# Design review: a minibinder for a Chloroflexota NUDIX hydrolase

The target is a NUDIX hydrolase from a Chloroflexota bacterium.

Target sequence: MTEIDDLTPVATGNVVWGVTPLWLSCFLTGLHPPLELIVSVRAVLTAPNGGIFVFDDNGPHVLPGGRREGPEPLLDTLIREIGEEVGCSIDGPPRPLGFFELRNDGPRPEGHPYPYPRNYHVVFKATAGPVTRAPVDPNVHNGRFVSRDEALAMDLPWDERVFLEASSRERT

Starting binder: RERVFGEGLEAYELVDAAYMQAEADFEAAAAEYGDDPDLDALIDYSFDQFVERYPGISPKILAVIREYIAWYLRRLLDKLRQ

Predicted complex (target, then binder):
Amino acid sequence: MTEIDDLTPVATGNVVWGVTPLWLSCFLTGLHPPLELIVSVRAVLTAPNGGIFVFDDNGPHVLPGGRREGPEPLLDTLIREIGEEVGCSIDGPPRPLGFFELRNDGPRPEGHPYPYPRNYHVVFKATAGPVTRAPVDPNVHNGRFVSRDEALAMDLPWDERVFLEASSRERT
Amino acid sequence: RERVFGEGLEAYELVDAAYMQAEADFEAAAAEYGDDPDLDALIDYSFDQFVERYPGISPKILAVIREYIAWYLRRLLDKLRQ
């Protein structure tokens, strides 16, 4: 996809996911990568009053979402994962914020289901509908809406902070 | 400040316009057909209306736009039928 190859990331760095060292690059754009390389869909999730959803998973996080199941549409992944992790619907259509790329410069892992050497996580901004049920995802702890200032004060992963900050900016 | 269609910044604006197009076309279809419009036809119509309004968009961007229109129309119809 040549159009995304021309993009400049707004932040990059080394990360370790599980035991795998990866190079992570954040892009703020309305474009998206090739669908076959997108493994996960996430969102900055806001309440109608402006609160930001945060949760604990070995530290604070602001990007609920999860893995695509097969070739499902991206927004169906988001709706399913938000329902499981937060217990709410999504009001109105989500808007793209951008994506991040994970690049594995090491050898191809045996039996790994993700694309190699790169895969993508697409990030939306979404508004939460009413919370109507308890979350069922055991890996999302202490989920709650906090003020934007409170979320920004947390010790967030640097890549998640990029998208939290972008979610308040107007794109013109 | 890029204003050329097909660039990342313009894609944000195009996605918003696509959602607005889909919502307007859905409201008209619902007024005429209630909860039983032909969804495939509505998707084609709404996408064609978008292309007429915003000429010159690259095929790769248009493919993405069509996915958003299709998704949102299906979503609106599902919500109406609830």

Every structure and every effect on binding described here is a computational prediction, not a measurement.

## Step 1: histidine in place of Tyr19

In models of the complex, the variant with histidine in place of Tyr19 binds far less favorably than the starting design, which serves as the reference until something improves on it. Tyr19, on the binder's first helix, rests against target Pro93 and hydrogen-bonds to the backbone of target Pro94. The variant has no reliable placement on the target, perhaps because a smaller, more polar ring cannot supply both contacts.

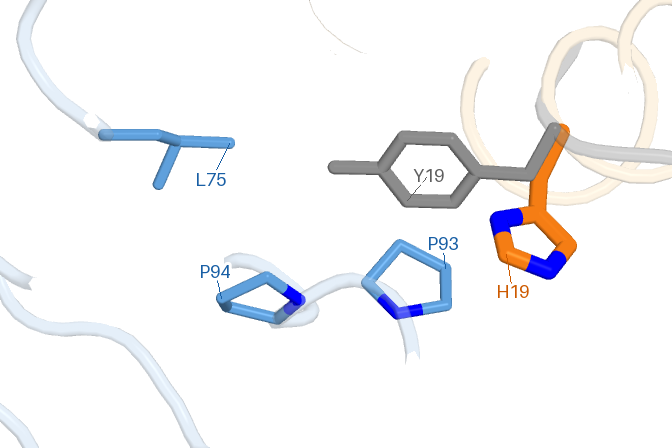
Histidine in place of Tyr19, overlaid on the reference pose, with the old side chain gray, the new one orange and target Leu75, Pro93 and Pro94 blue. The close-ups each come from a single predicted structure, whose polar contacts are dashed; some don't hold up in repeat predictions, and the text doesn't count them.

## Step 2: methionines in place of Gly8 and Tyr72

With methionine in place of both Gly8 and Tyr72, the computed verdict is strongly detrimental. In the reference, Gly8 on the first helix grazes target Thr29 and Gly30, while Tyr72 on the third helix lies against target Pro93. How the variant would sit is uncertain. Crowding at position 8 or loss of the ring at 72 could each be responsible.

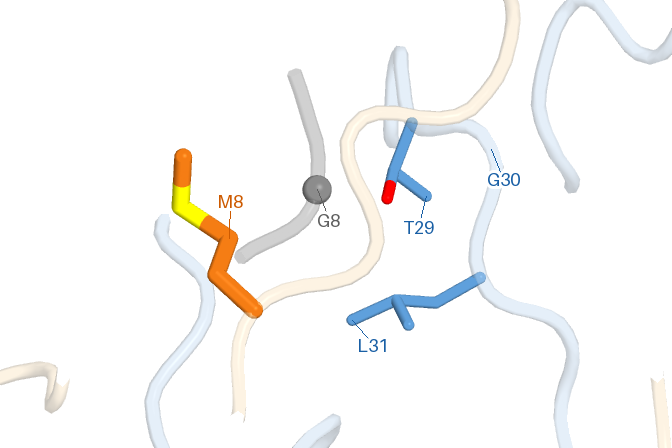
Methionine in place of Gly8, overlaid on the reference pose beside target Thr29, Gly30 and Leu31.

## Step 3: tyrosine in place of Asp16

Swapping in tyrosine for Asp16 is predicted to make a much weaker binder. From the first helix, Asp16 lies against target Arg95 and forms a salt bridge with it. No dependable complex emerges for the variant, which suggests that a bulky neutral ring cannot stand in for the negative charge.

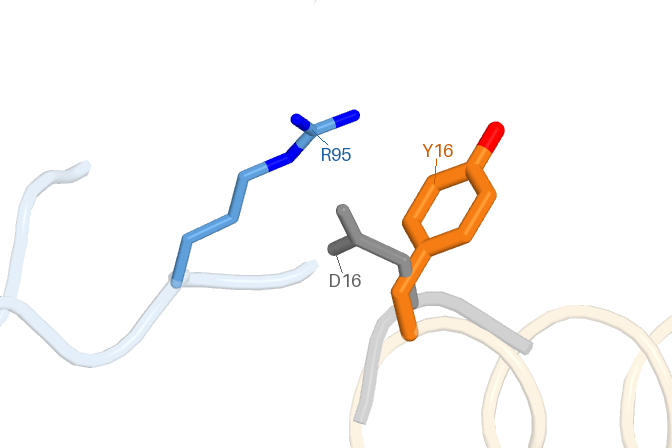
Tyrosine in place of Asp16, with target Arg95.

## Step 4: isoleucine in place of Trp71

Isoleucine in place of Trp71 leaves the modelled hold on the target far looser. Trp71, on the third helix, spreads across target Leu75, Ile79, Pro93 and Pro94 and hydrogen-bonds to target Asp76. The variant cannot be positioned with confidence. Isoleucine is also hydrophobic, but probably too small to cover this broad patch.

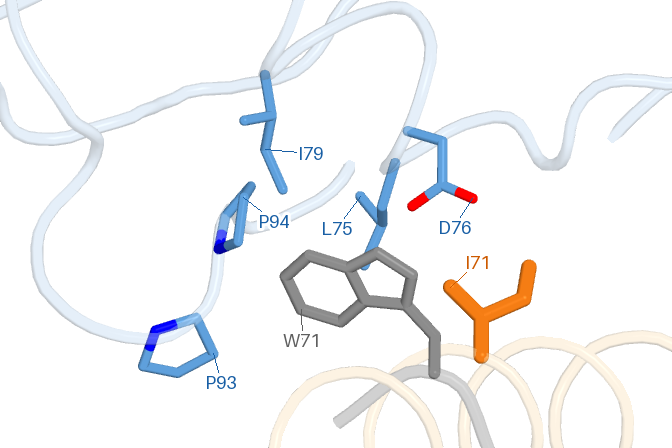
Isoleucine in place of Trp71, with target Leu75, Asp76, Ile79, Pro93 and Pro94.

## Step 5: glutamine in place of Lys60, arginine in place of Ala70

The expected effect of glutamine in place of Lys60 and arginine in place of Ala70 is stronger binding. Both sit on the third helix. Ala70 has no lasting partner, whereas Arg70 reaches target Asp76 to form a salt bridge. Position 60 stays peripheral: lysine brushes target Met1 and Glu3, and glutamine only Glu3.

Other binder residues adjust. Tyr19 gains packing against target Pro94, and Glu67 picks up target Pro73 and a hydrogen bond to the backbone of target Leu74. Trp71 loses its hydrogen bond to target Asp76, and Arg75 its bond to the backbone of target Ile90. The new salt bridge is a plausible source of the gain, but neither substitution is tested alone. Both carry forward in the new reference.

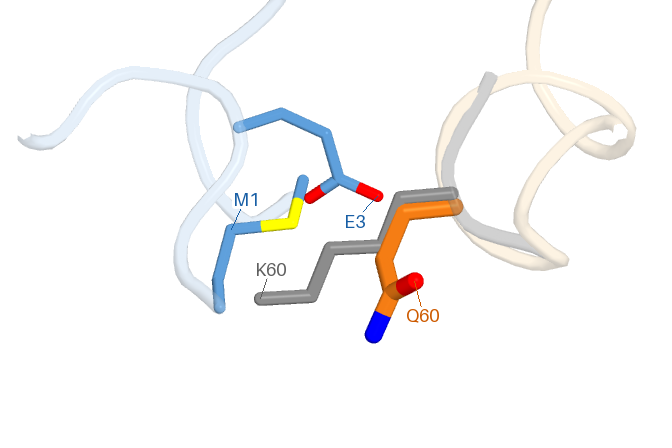
Glutamine in place of Lys60 near target Met1 and Glu3, with the previous binder overlaid on the new pose.

## Step 6: tyrosine in place of Arg75

In the modelled complex, the variant with tyrosine in place of Arg75 binds far more favorably than the reference. Arg75, on the third helix, now engages target Asp91 through packing, a salt bridge and a backbone hydrogen bond. Tyr75 hydrogen-bonds to Asp91 too, and also lies against target Gly92 and bonds to its backbone. Glycine leaves the main chain exposed, so a flat ring with a polar tip may fit well enough to outweigh the lost charge pair. This variant becomes the reference.

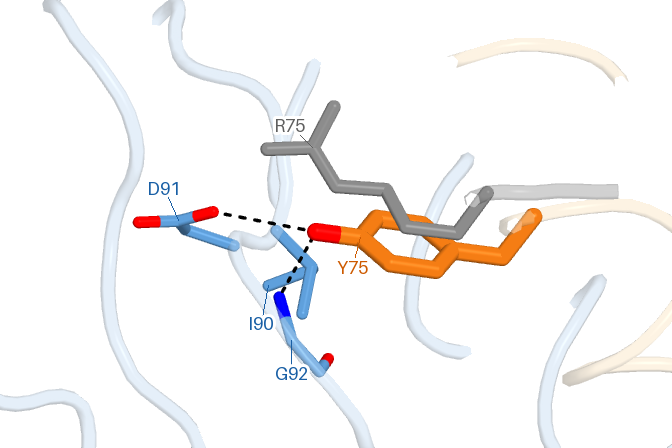
Tyrosine in place of Arg75, with target Ile90, Asp91 and Gly92.

## Step 7: glutamine in place of Tyr12, asparagine in place of Gln60

For glutamine in place of Tyr12 with asparagine in place of Gln60, the predicted verdict is detrimental. Tyr12, on the first helix, nestles among target Thr29, Gly30, Pro96, Leu97 and Arg171, hydrogen-bonding to the backbones of Thr29 and Leu97. Gln12 finds other backbone bonds, to target Gly30 and Pro96, but loses the packing. Position 60 skims target Glu3 either way, making the missing ring the likelier cause.

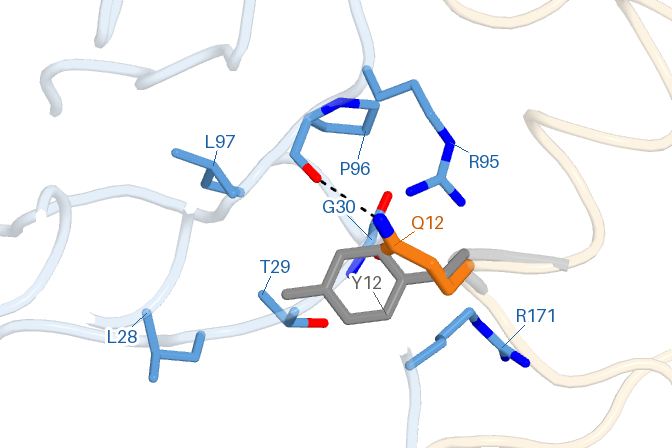
Glutamine in place of Tyr12, with target Thr29, Gly30, Pro96, Leu97 and Arg171.

## Step 8: leucines in place of Gln60 and Val64

Swapping in leucine for both Gln60 and Val64 is expected to give about as good a binder. Leu60 makes fuller contact with target Glu3, and Leu64 meets target His32 and Leu35 as valine does. The added hydrophobic bulk on the third helix seems to fit without benefit, and neither substitution is kept.

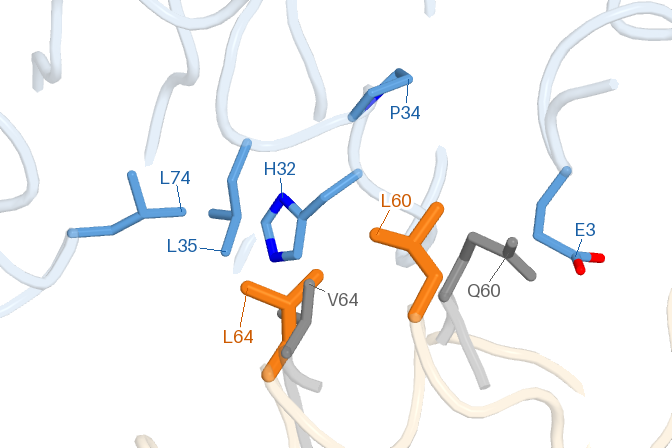
Leucines in place of Gln60 and Val64, with target Glu3, His32 and Leu35.

## Step 9: glycine in place of Tyr12, threonine in place of Ser58

Glycine in place of Tyr12 and threonine in place of Ser58 leave the predicted hold looser. Gly12 retains only a glancing contact with target Gly30, and the binder's Ala11 stops packing there. In a binder loop, Thr58 touches target Glu3 without the hydrogen bond that serine makes. Emptying the tyrosine's site probably matters more, though the effects are not separated.

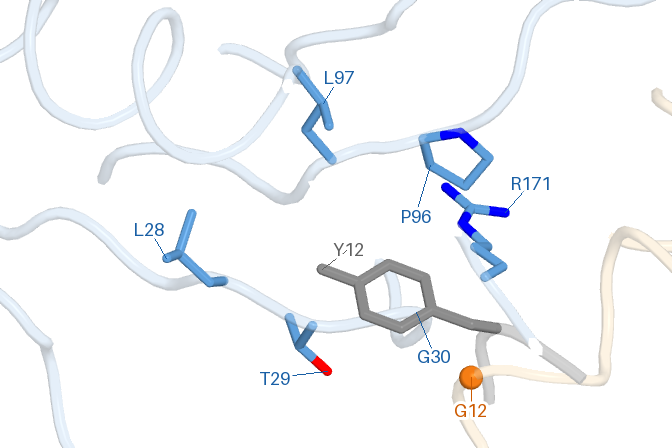
Glycine in place of Tyr12, with target Thr29, Gly30, Pro96, Leu97 and Arg171.

## Step 10: glycine in place of Ser58, lysine in place of Gln60

With glycine in place of Ser58 and lysine in place of Gln60, predicted binding gets neither appreciably stronger nor weaker. Both positions let go of target Glu3, and binder Glu67 loses its bond to the target Leu74 backbone, while binder Glu2 gains one to the target Gly30 backbone. The lost contacts appear either dispensable or compensated. The reference stands.

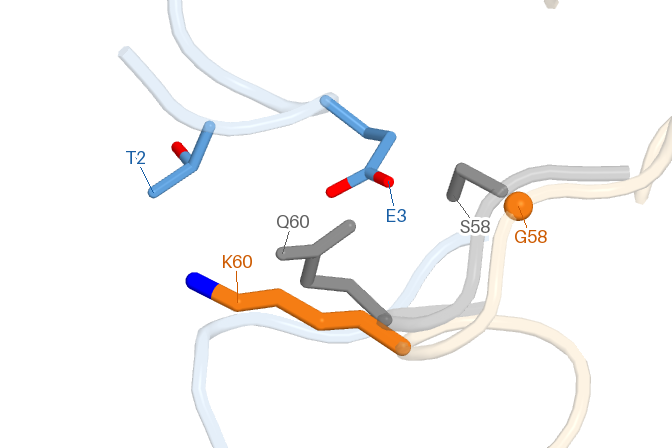
Glycine in place of Ser58 and lysine in place of Gln60, with target Thr2 and Glu3.

## Step 11: lysine in place of Tyr19

Modelled with the target, the variant with lysine in place of Tyr19 binds far less favorably than the reference. Tyrosine covers target Pro93 and Pro94 and bonds to the latter's backbone, whereas the lysine variant finds no convincing binding position. A flexible, charged chain is presumably a poor match for these proline rings.

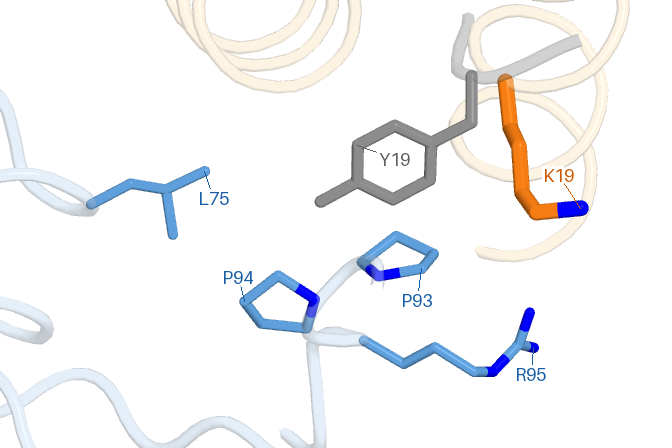
Lysine in place of Tyr19, with target Leu75, Pro93, Pro94 and Arg95.

## Step 12: lysine in place of Ala11, arginine in place of Tyr19

Lysine in place of Ala11 with arginine in place of Tyr19 is computed to be strongly detrimental. In the reference, Ala11 on the first helix tucks against target Gly30 and Leu31, and Tyr19 covers the target's proline pair. The variant's placement is too uncertain to yield contacts. Losing Tyr19 could suffice, as in steps 1 and 11, so the effect of Lys11 is unknown.

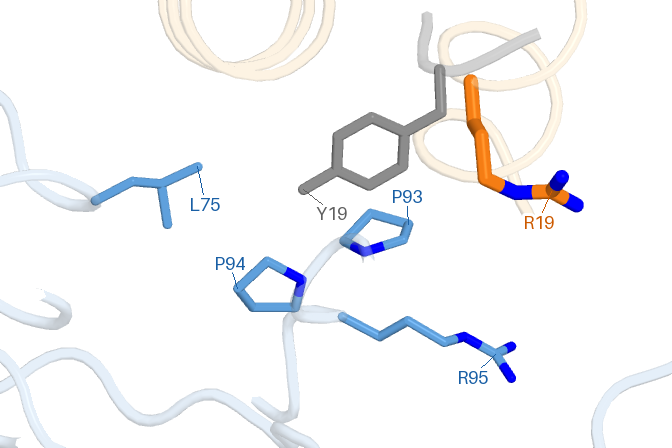
Arginine in place of Tyr19, with target Leu75, Pro93, Pro94 and Arg95.

## Step 13: histidine in place of Ala11, asparagine in place of Tyr12

Swapping in histidine for Ala11 and asparagine for Tyr12 is predicted to leave a much weaker binder. His11 keeps contact with target Leu31 but not Gly30. Asn12 only brushes target Gly30 and Thr172, giving up tyrosine's packing and backbone bonds. The drop exceeds that in steps 7 and 9, hinting that bulk at position 11 adds a cost, although asparagine itself could be responsible.

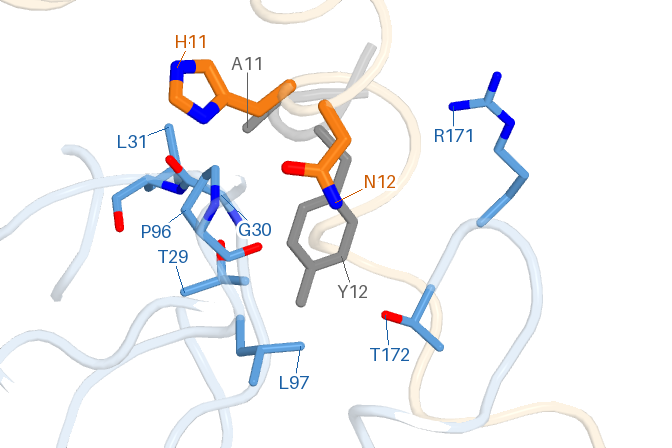
Histidine in place of Ala11 and asparagine in place of Tyr12, with target Thr29, Gly30, Leu31, Pro96 and Thr172.

## Step 14: leucine in place of Gly6, arginine in place of Glu67

Leucine in place of Gly6 and arginine in place of Glu67 leave the computed hold far looser. Position 6, in a binder loop, has no stable target contact before or after. Glu67 lies against target Leu35 and Pro73 and bonds to the Leu74 backbone, whereas Arg67 merely grazes Leu35.

The losses spread along the third helix: Ile61 parts from target Glu3, Val64 from target Leu35, and Arg70 loses its salt bridge to target Asp76. Reversing the charge near Arg70 may unsettle this stretch, but an effect of Leu6 on the binder's shape cannot be excluded.

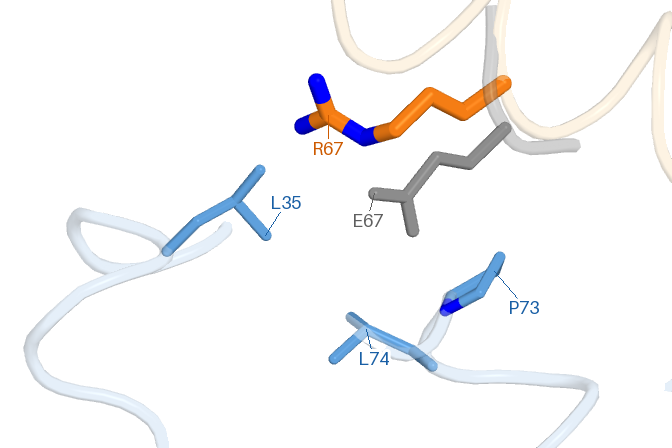
Arginine in place of Glu67, with target Leu35, Pro73 and Leu74.

## Step 15: methionine in place of Tyr12

The expected effect of methionine in place of Tyr12 is weaker binding. Methionine still meets target Thr29, Gly30 and Pro96 and adds Thr172, but loses Leu97, Arg171 and the backbone hydrogen bonds. Read alongside glutamine in step 7, this suggests that the site rewards packing and hydrogen bonding together. Tyr12 stays.

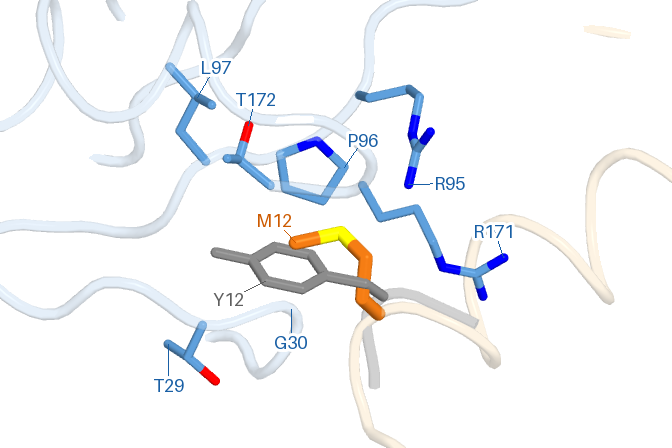
Methionine in place of Tyr12, with target Thr29, Gly30, Pro96, Leu97, Arg171 and Thr172.

## Step 16: phenylalanine in place of Tyr19

In models of the complex, the variant with phenylalanine in place of Tyr19 binds less favorably than the reference. The ring keeps target Pro93 and meets Arg95, but loses both packing and the hydrogen bond at Pro94. Elsewhere, binder Arg3 gains a salt bridge to target Glu3, and binder Glu67 loses its bond to target Leu74. The penalty is smaller than with histidine or lysine, suggesting that the six-membered ring does much of the work and the hydroxyl completes the fit.

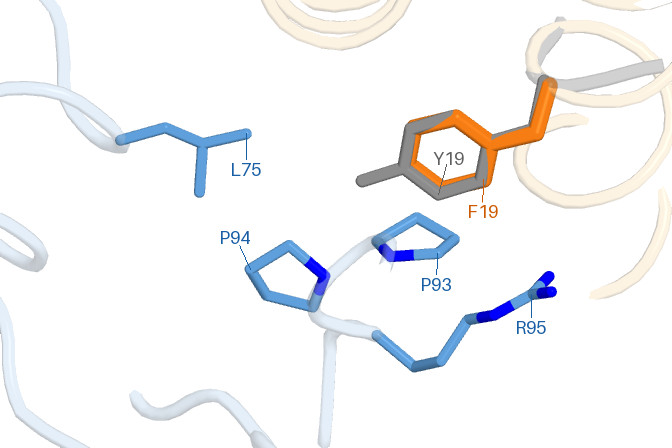
Phenylalanine in place of Tyr19, with target Leu75, Pro93, Pro94 and Arg95.

## The resulting design

The best design is the reference from step 6, with glutamine in place of Lys60, arginine in place of Ala70 and tyrosine in place of Arg75. It is predicted to bind far better than the start, and its interface is modelled with confidence.

Final binder: RERVFGEGLEAYELVDAAYMQAEADFEAAAAEYGDDPDLDALIDYSFDQFVERYPGISPQILAVIREYIRWYLRYLLDKLRQ

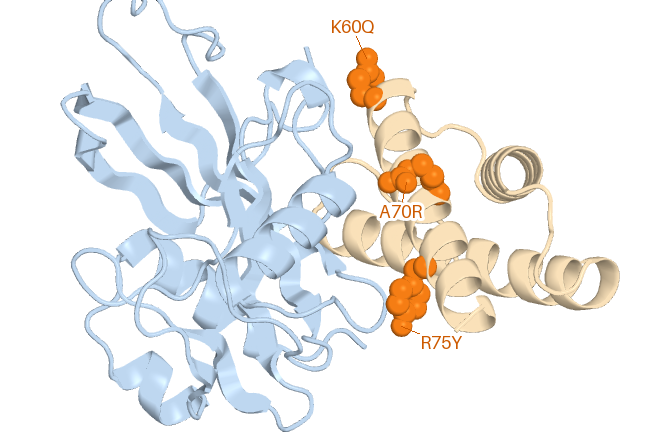
The whole final complex, with the target pale blue, the binder pale orange and the substituted Gln60, Arg70 and Tyr75 side chains as orange spheres.

## What this target wants from a binder

The predictions favor aromatic side chains laid over the target's prolines and exposed backbone. On the binder's first helix, that means Tyr12 bridging target Thr29 and Leu97, and Tyr19 over target Pro93 and Pro94. On the third, it means Trp71 across the hydrophobic patch around target Leu75 and Ile79, and Tyr75 at target Asp91 and Gly92, the only gain traced to a single substitution.

Around these rings, the models favor Asp16 opposite target Arg95. They also favor Arg70 opposite target Asp76 and Glu67 at the target Leu74 backbone, though that evidence comes from paired substitutions. Binder positions 58, 60 and 64 appear to tolerate some variation.

The predictions argue against smaller or charged replacements for Tyr12 and Tyr19, even the loss of the Tyr19 hydroxyl, and against shrinking Trp71. More tentatively, they discourage bulk at binder positions 8 and 11, removal of the Tyr72 ring and a positive charge at 67.